# Designing a minibinder against a bacterial CBS domain-containing protein

The surface in question belongs to a bacterial CBS domain-containing protein. It combines a short helical stretch near the start of the chain with nearby loops and strands, mixing charged and hydrophobic side chains. A helical minibinder of 91 residues covers it.

Target sequence: MLFRKRAWDLMRDDFATVDEAASLAEAVRALRASQKKAPENNVVLVMGKSGGKDVLKGVVSVWTVLAALDENVLRDPELKVAREGDFDKAFARASAVCTHTPLDTHMEPDVPTLKPNDPMPVVLELFLRRRRGWAVVQENGKVLGVILVADLYRELSGDIAAAL

Starting binder: HEFDYADIYEAFREIARAVAADDPSAEELIDRKVAELERRAPPEQVRDFDESLTEESFERQVERHGGSGASRRRARRLYRRLKRLLRRILR

Structure prediction before any mutation:
Amino acid sequence: MLFRKRAWDLMRDDFATVDEAASLAEAVRALRASQKKAPENNVVLVMGKSGGKDVLKGVVSVWTVLAALDENVLRDPELKVAREGDFDKAFARASAVCTHTPLDTHMEPDVPTLKPNDPMPVVLELFLRRRRGWAVVQENGKVLGVILVADLYRELSGDIAAAL
Amino acid sequence: HEFDYADIYEAFREIARAVAADDPSAEELIDRKVAELERRAPPEQVRDFDESLTEESFERQVERHGGSGASRRRARRLYRRLKRLLRRILR
Repeated sequence: MLFRKRAWDLMRDDFATVDEAASLAEAVRALRASQKKAPENNVVLVMGKSGGKDVLKGVVSVWTVLAALDENVLRDPELKVAREGDFDKAFARASAVCTHTPLDTHMEPDVPTLKPNDPMPVVLELFLRRRRGWAVVQENGKVLGVILVADLYRELSGDIAAAL
Repeated sequence: HEFDYADIYEAFREIARAVAADDPSAEELIDRKVAELERRAPPEQVRDFDESLTEESFERQVERHGGSGASRRRARRLYRRLKRLLRRILR
């Protein structure tokens, strides 16, 4: 049973994408939209073109967004001396900055990848080695889906829970 | 052969979506897709996909593509049709 399962069996195709020319704010909107369909979605794929074909350039994850907010809000020197009311204004300013922030300064370009035919031991090894919440399933430059660590956990823990 | 494993999976994904949508032509789609795989896909990759495809995995994929209303009995029947045809072309 587990021996027969491959990455394609675990992957989802409801993942969010944005163009590489998009802003960080656009990536956040795409991620939030995907979470309405599947709350566990935690990553947006940043797509570009190479030779007329779609190419994965990197990802924007929930951590990418939180790190950008930390950089633009929580580490703002004005905020360190601000009163509590000023915190809301600083957050609004940082949010507006994200509207104009290009993705290449924030995206994670080193994306864990799998092939659709990769067996479960290969999938598990990749997640344990890379310690990301996602992996992209692709073949010959074509993105087919995303595996979330929640999906992998749910699949593997079901067998563990059933073992007696 | 110009198809790779991604093309085999995409043919399957189209089938799963048709089943999830209760498409009355899903049987014809299965027949057409399998015929296309026979012509264009490497037999060893089709065999590998067939060996990895289970009733459980098929039902999960149907549910994933919005099959909350899809009949479980119909999905089982279409799974058996798909497997029968795959096994036939792999002989």

All structures and binding effects here are predictions, not measurements, and may be mistaken. Each round applies changes to the template, the best design so far. Changes are always in the binder, and target residues are marked as such.

Round 1. F12Y/R60N ranks far lower than the starting template. In that design, F12 on helix 1 rests against target W8, while R60 on helix 4 forms a salt bridge with target D9, despite lying near the positive target K5. Tyrosine adds a hydroxyl to a hydrophobic contact, and asparagine gives up both charge and reach. Either could hurt, but the variant has no reliable placement to inspect.

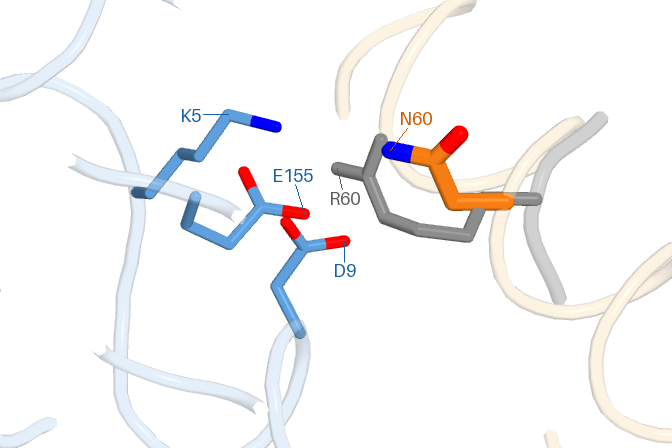
R60N beside target K5, D9 and E155, with the old side chain in gray, the new one in orange and target residues in blue. Dashes in these pictures mark polar contacts in a single prediction; some don't hold up in repeat predictions, and the text doesn't count them.

Round 2. With E10W/R64F, the design falls far down the ranking. Binder E10 lies against target K142 and L144 and pairs with the lysine's charge; R64 hydrogen-bonds to the backbone of target D9 and M11. The aromatic replacements cannot reproduce those polar interactions and may be awkward to fit, although the predicted complex is too uncertain to tell.

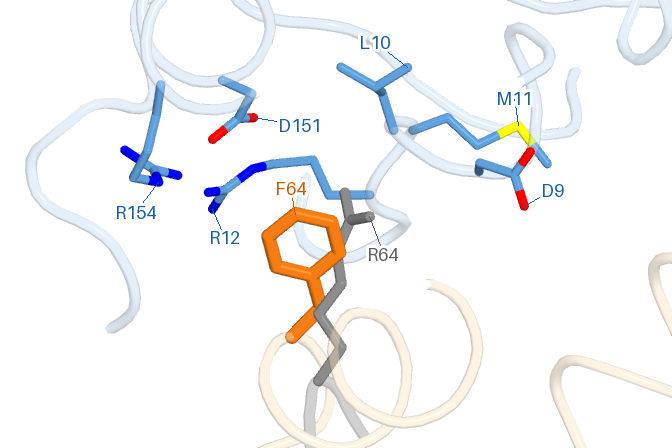
R64F with target D9, L10, M11, R12, D151 and R154.

Round 3. R13H/L53Y also ranks far lower, with no dependable binding mode. Binder R13 forms a salt bridge with target D13 and a hydrogen bond to the backbone of target L144. Histidine, shorter and mostly neutral, would struggle to do both. L53, in a loop, only grazes target W8, and tyrosine's effect there cannot be separated out.

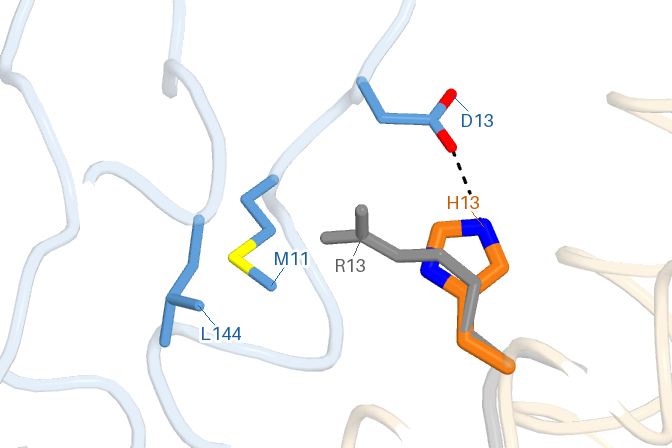
R13H with target M11, D13 and L144.

Round 4. The pair E56I/R64E lands far below the template. Isoleucine removes a negative charge close to target E155, which looks helpful on paper. Glutamate at 64, however, cannot donate arginine's hydrogen bonds to the target backbone, and it brings an acid toward target D9 and D13. That is a plausible cause, though no trustworthy arrangement emerges to confirm it.

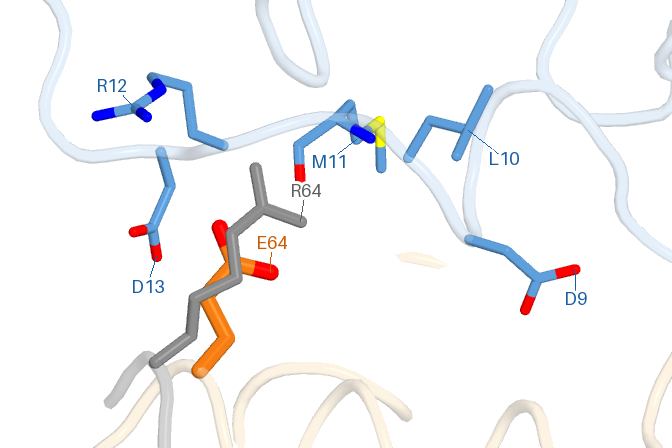
R64E alongside target D9, L10, M11, R12 and D13.

Round 5. Combining R13H/R60N gives a far lower rank. These changes remove the arginines that pair with target D13 and D9, respectively, and the model finds no convincing way to dock the result. Losing positive charge opposite these acids is a reasonable explanation, but neither change has been tested alone.

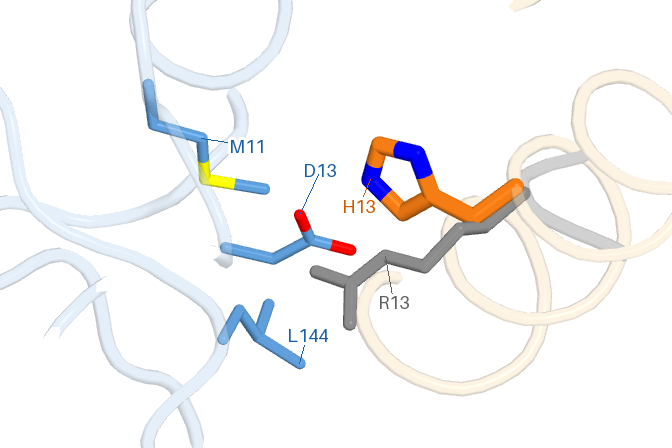
R13H, overlaid on the earlier design's pose, with target M11, D13 and L144.

Round 6. Q61K/H65R ranks far higher and becomes the template. Q61 on helix 4 hardly reaches the target, whereas K61 lies along target W8 and D9 and hydrogen-bonds to the backbone of target W8, D9 and M11. One turn along, R65 replaces histidine's hydrogen bond to target D13 with a salt bridge. Long, positive side chains seem well suited to this patch of acids and backbone carbonyls, though the two changes share the credit. Elsewhere, binder Y9 gains contact with target D13 and L53 with target W8, while R64 loses its backbone bonds and E10 its salt bridge.

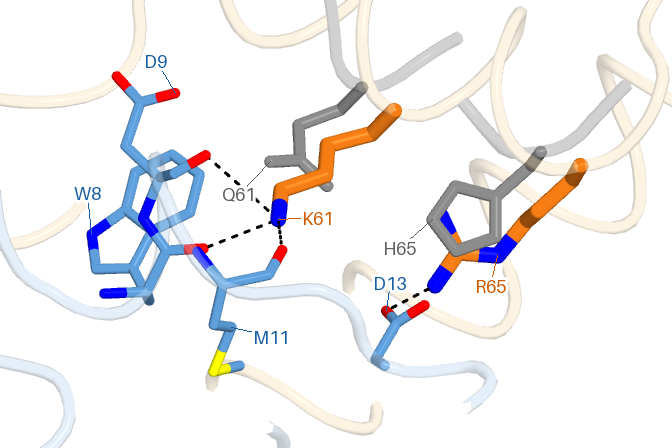
Q61K and H65R with target W8, D9, M11 and D13.

Round 7. Y5S/R60K drops far beneath the new template. Binder Y5 fits against target W8, P116 and N117 and hydrogen-bonds to the tryptophan. The much smaller serine contacts target E139 instead. K60 keeps the positive charge but loses the salt bridge to target D9, holding no lasting contact. The binder shifts on the target, suggesting that the tyrosine ring, the arginine or both help fix its position.

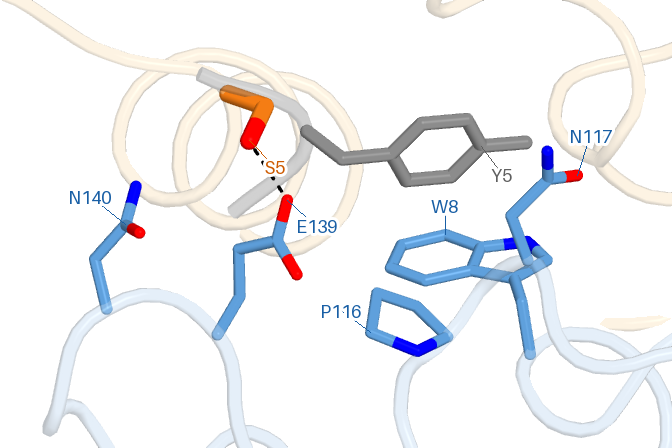
Y5S with target W8, P116, N117, E139 and N140.

Round 8. For R13A/E51M, the rank is far lower. In this template, binder R13 leans on target D13, which alanine scarcely reaches. Position 51 stays peripheral, brushing target R4 as glutamate and target R6 as methionine. Binder Y5 also loses its packing and hydrogen bond with target W8, so the cost may come from a wider rearrangement.

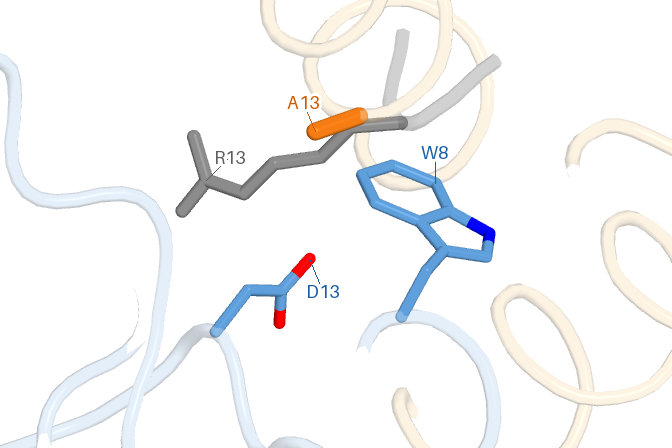
R13A with target W8 and D13.

Round 9. R13H/D48N comes in far below the template, without a credible docked structure. Histidine again shortens the side chain facing target D13. Binder D48 touches target R6 and N117 only lightly here, but asparagine removes a charge that could attract that arginine. R13H has now ranked poorly with three different partners, which casts suspicion on it without isolating it.

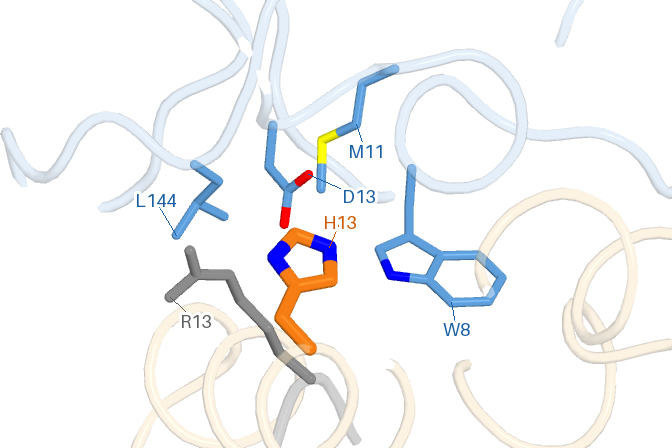
R13H with target W8, M11, D13 and L144.

Round 10. A6E/E56R ranks far lower, and its placement is unresolved. The small binder A6 sits against target L144; glutamate would put bulk and charge by that leucine, near the acidic target E139. E56 makes only glancing contact with target K5, which an arginine might repel. Both explanations remain guesses.

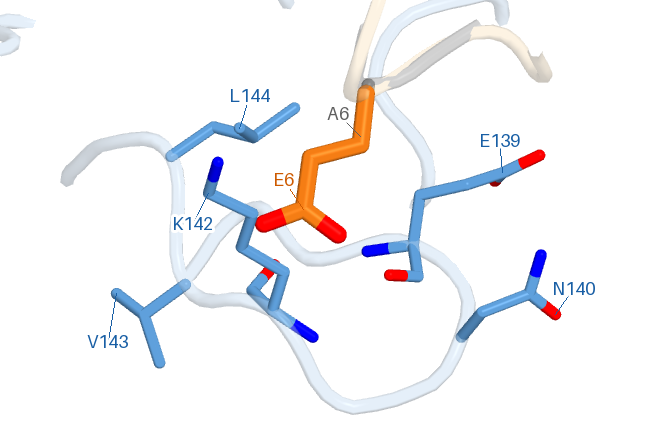
A6E, superimposed on the earlier design's pose, with target E139, N140, K142, V143 and L144.

Round 11. A6H/R65H ends up far lower too, again with no reliable complex. Returning to H65 gives up the salt bridge with target D13, while H6 puts a ring where alanine's methyl meets target L144. The starting design docks with H65, so crowding at position 6 is a likely contributor, consistent with round 10.

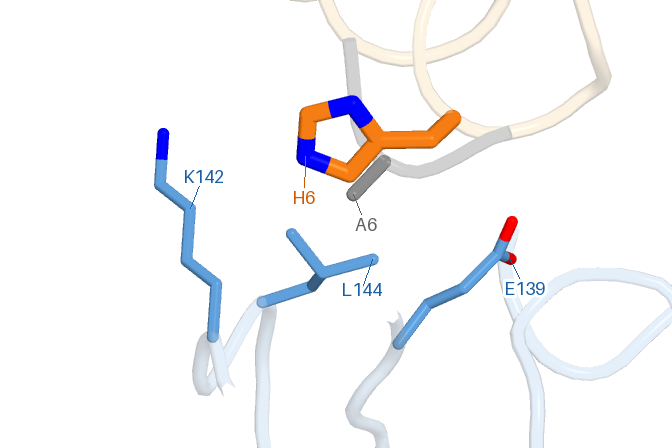
A6H with target E139, K142 and L144.

Round 12. E38A/D50A ranks higher and is carried forward. Neither position, on helices 2 and 3, holds a persistent target contact before or after, although binder Y5 gains packing against target E139. The contacts do not really explain the improvement. Alanine may stabilize the helices, or shedding negative charge may ease the approach to the target's acids.

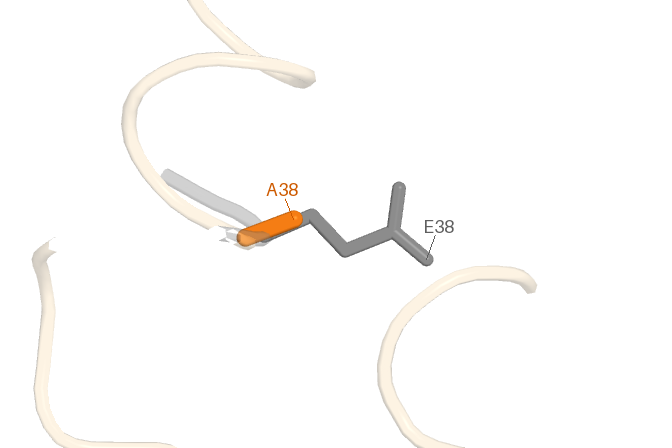
E38A, with no target residue near enough to draw.

Round 13. F12W/R13F takes the design far lower, leaving its position on the target uncertain. Tryptophan enlarges the binder ring that meets target W8, and phenylalanine removes the positive charge near target D13. Although R13 only skims that aspartate in this template, every variant replacing it has fared badly. Crowding at position 12 could matter as well.

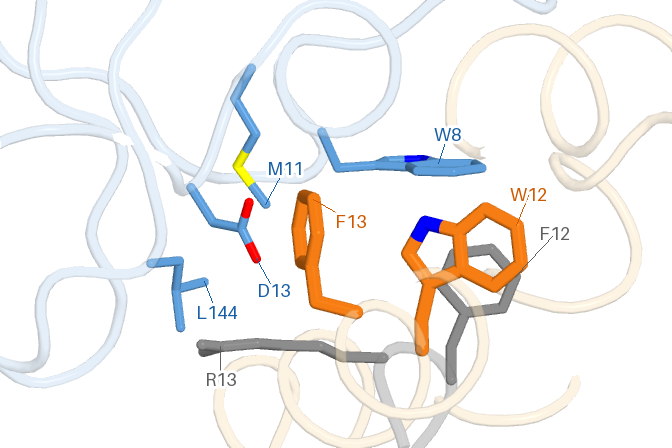
R13F and F12W with target W8, M11, D13 and L144.

Round 14. E10L/R73S ranks higher, giving a new template. Binder E10, already without its salt bridge, has only slight contact with target L144; leucine settles against it, a natural hydrophobic match. Nearby, binder Y5 and A6 gain backbone hydrogen bonds with target E139, and D7 meets target K142, while K61 loses its bond to the backbone of target D9. Position 73 on helix 5 has no stable target contact with either residue, making L10 the likelier, though unproven, source of the gain.

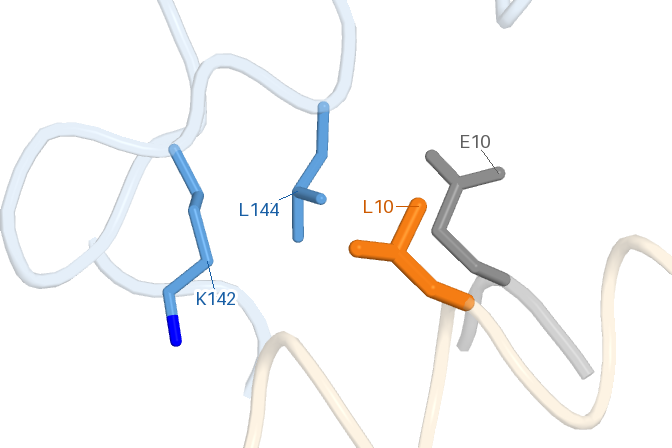
E10L with target K142 and L144.

Round 15. T54N/S57T ranks far lower. Loop position 54 stays out of steady contact. Threonine at 57 keeps serine's packing against target W8 and hydrogen bond to target D9, and adds packing on the latter. Yet binder Y5 loses its hydrogen bonds with target W8 and E139. The extra methyl or the altered loop may nudge the helices, but the local contacts alone do not account for so large a drop.

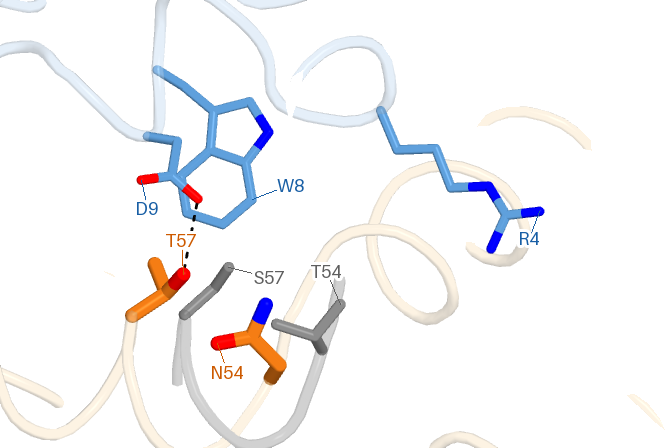
S57T and T54N with target R4, W8 and D9.

The best design is the template from round 14. It carries E10L/E38A/D50A/Q61K/H65R/R73S and ranks far higher than the start, with a confidently predicted interface.

Final binder: HEFDYADIYLAFREIARAVAADDPSAEELIDRKVAELARRAPPEQVRDFAESLTEESFERKVERRGGSGASRSRARRLYRRLKRLLRRILR

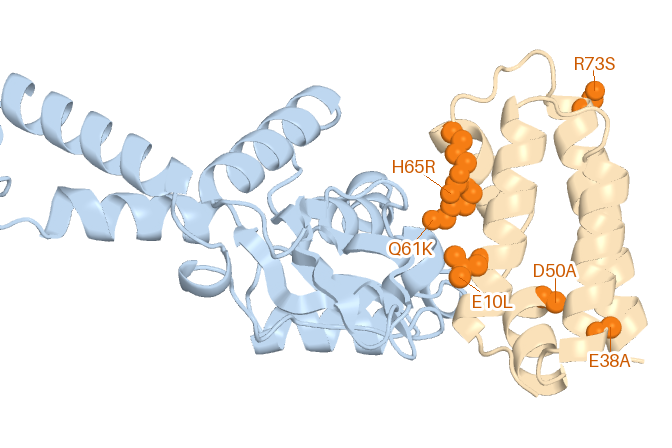
The whole final complex, with the target in pale blue, the binder in pale orange and side chains that differ from the start as orange spheres.

So what does this target want? The predictions favor surrounding target W8 with aromatic rings at binder positions 5, 9 and 49, supported by serines at 52 and 57. Opposite target D9, D13 and the neighboring backbone, they favor long, positive side chains: R13, R60, K61 and R65. Target L144 suits a small alanine at binder position 6 and a leucine at 10. Around the edge, binder D4 and D7 pair with target K142, and D48 with target R6.

Because changes came in pairs, the cautions are provisional. The predictions argue against replacing R13 or R60, shrinking Y5, enlarging A6 or F12, and putting an acid or an aromatic ring at 64. Even a swap as mild as S57T deserves care.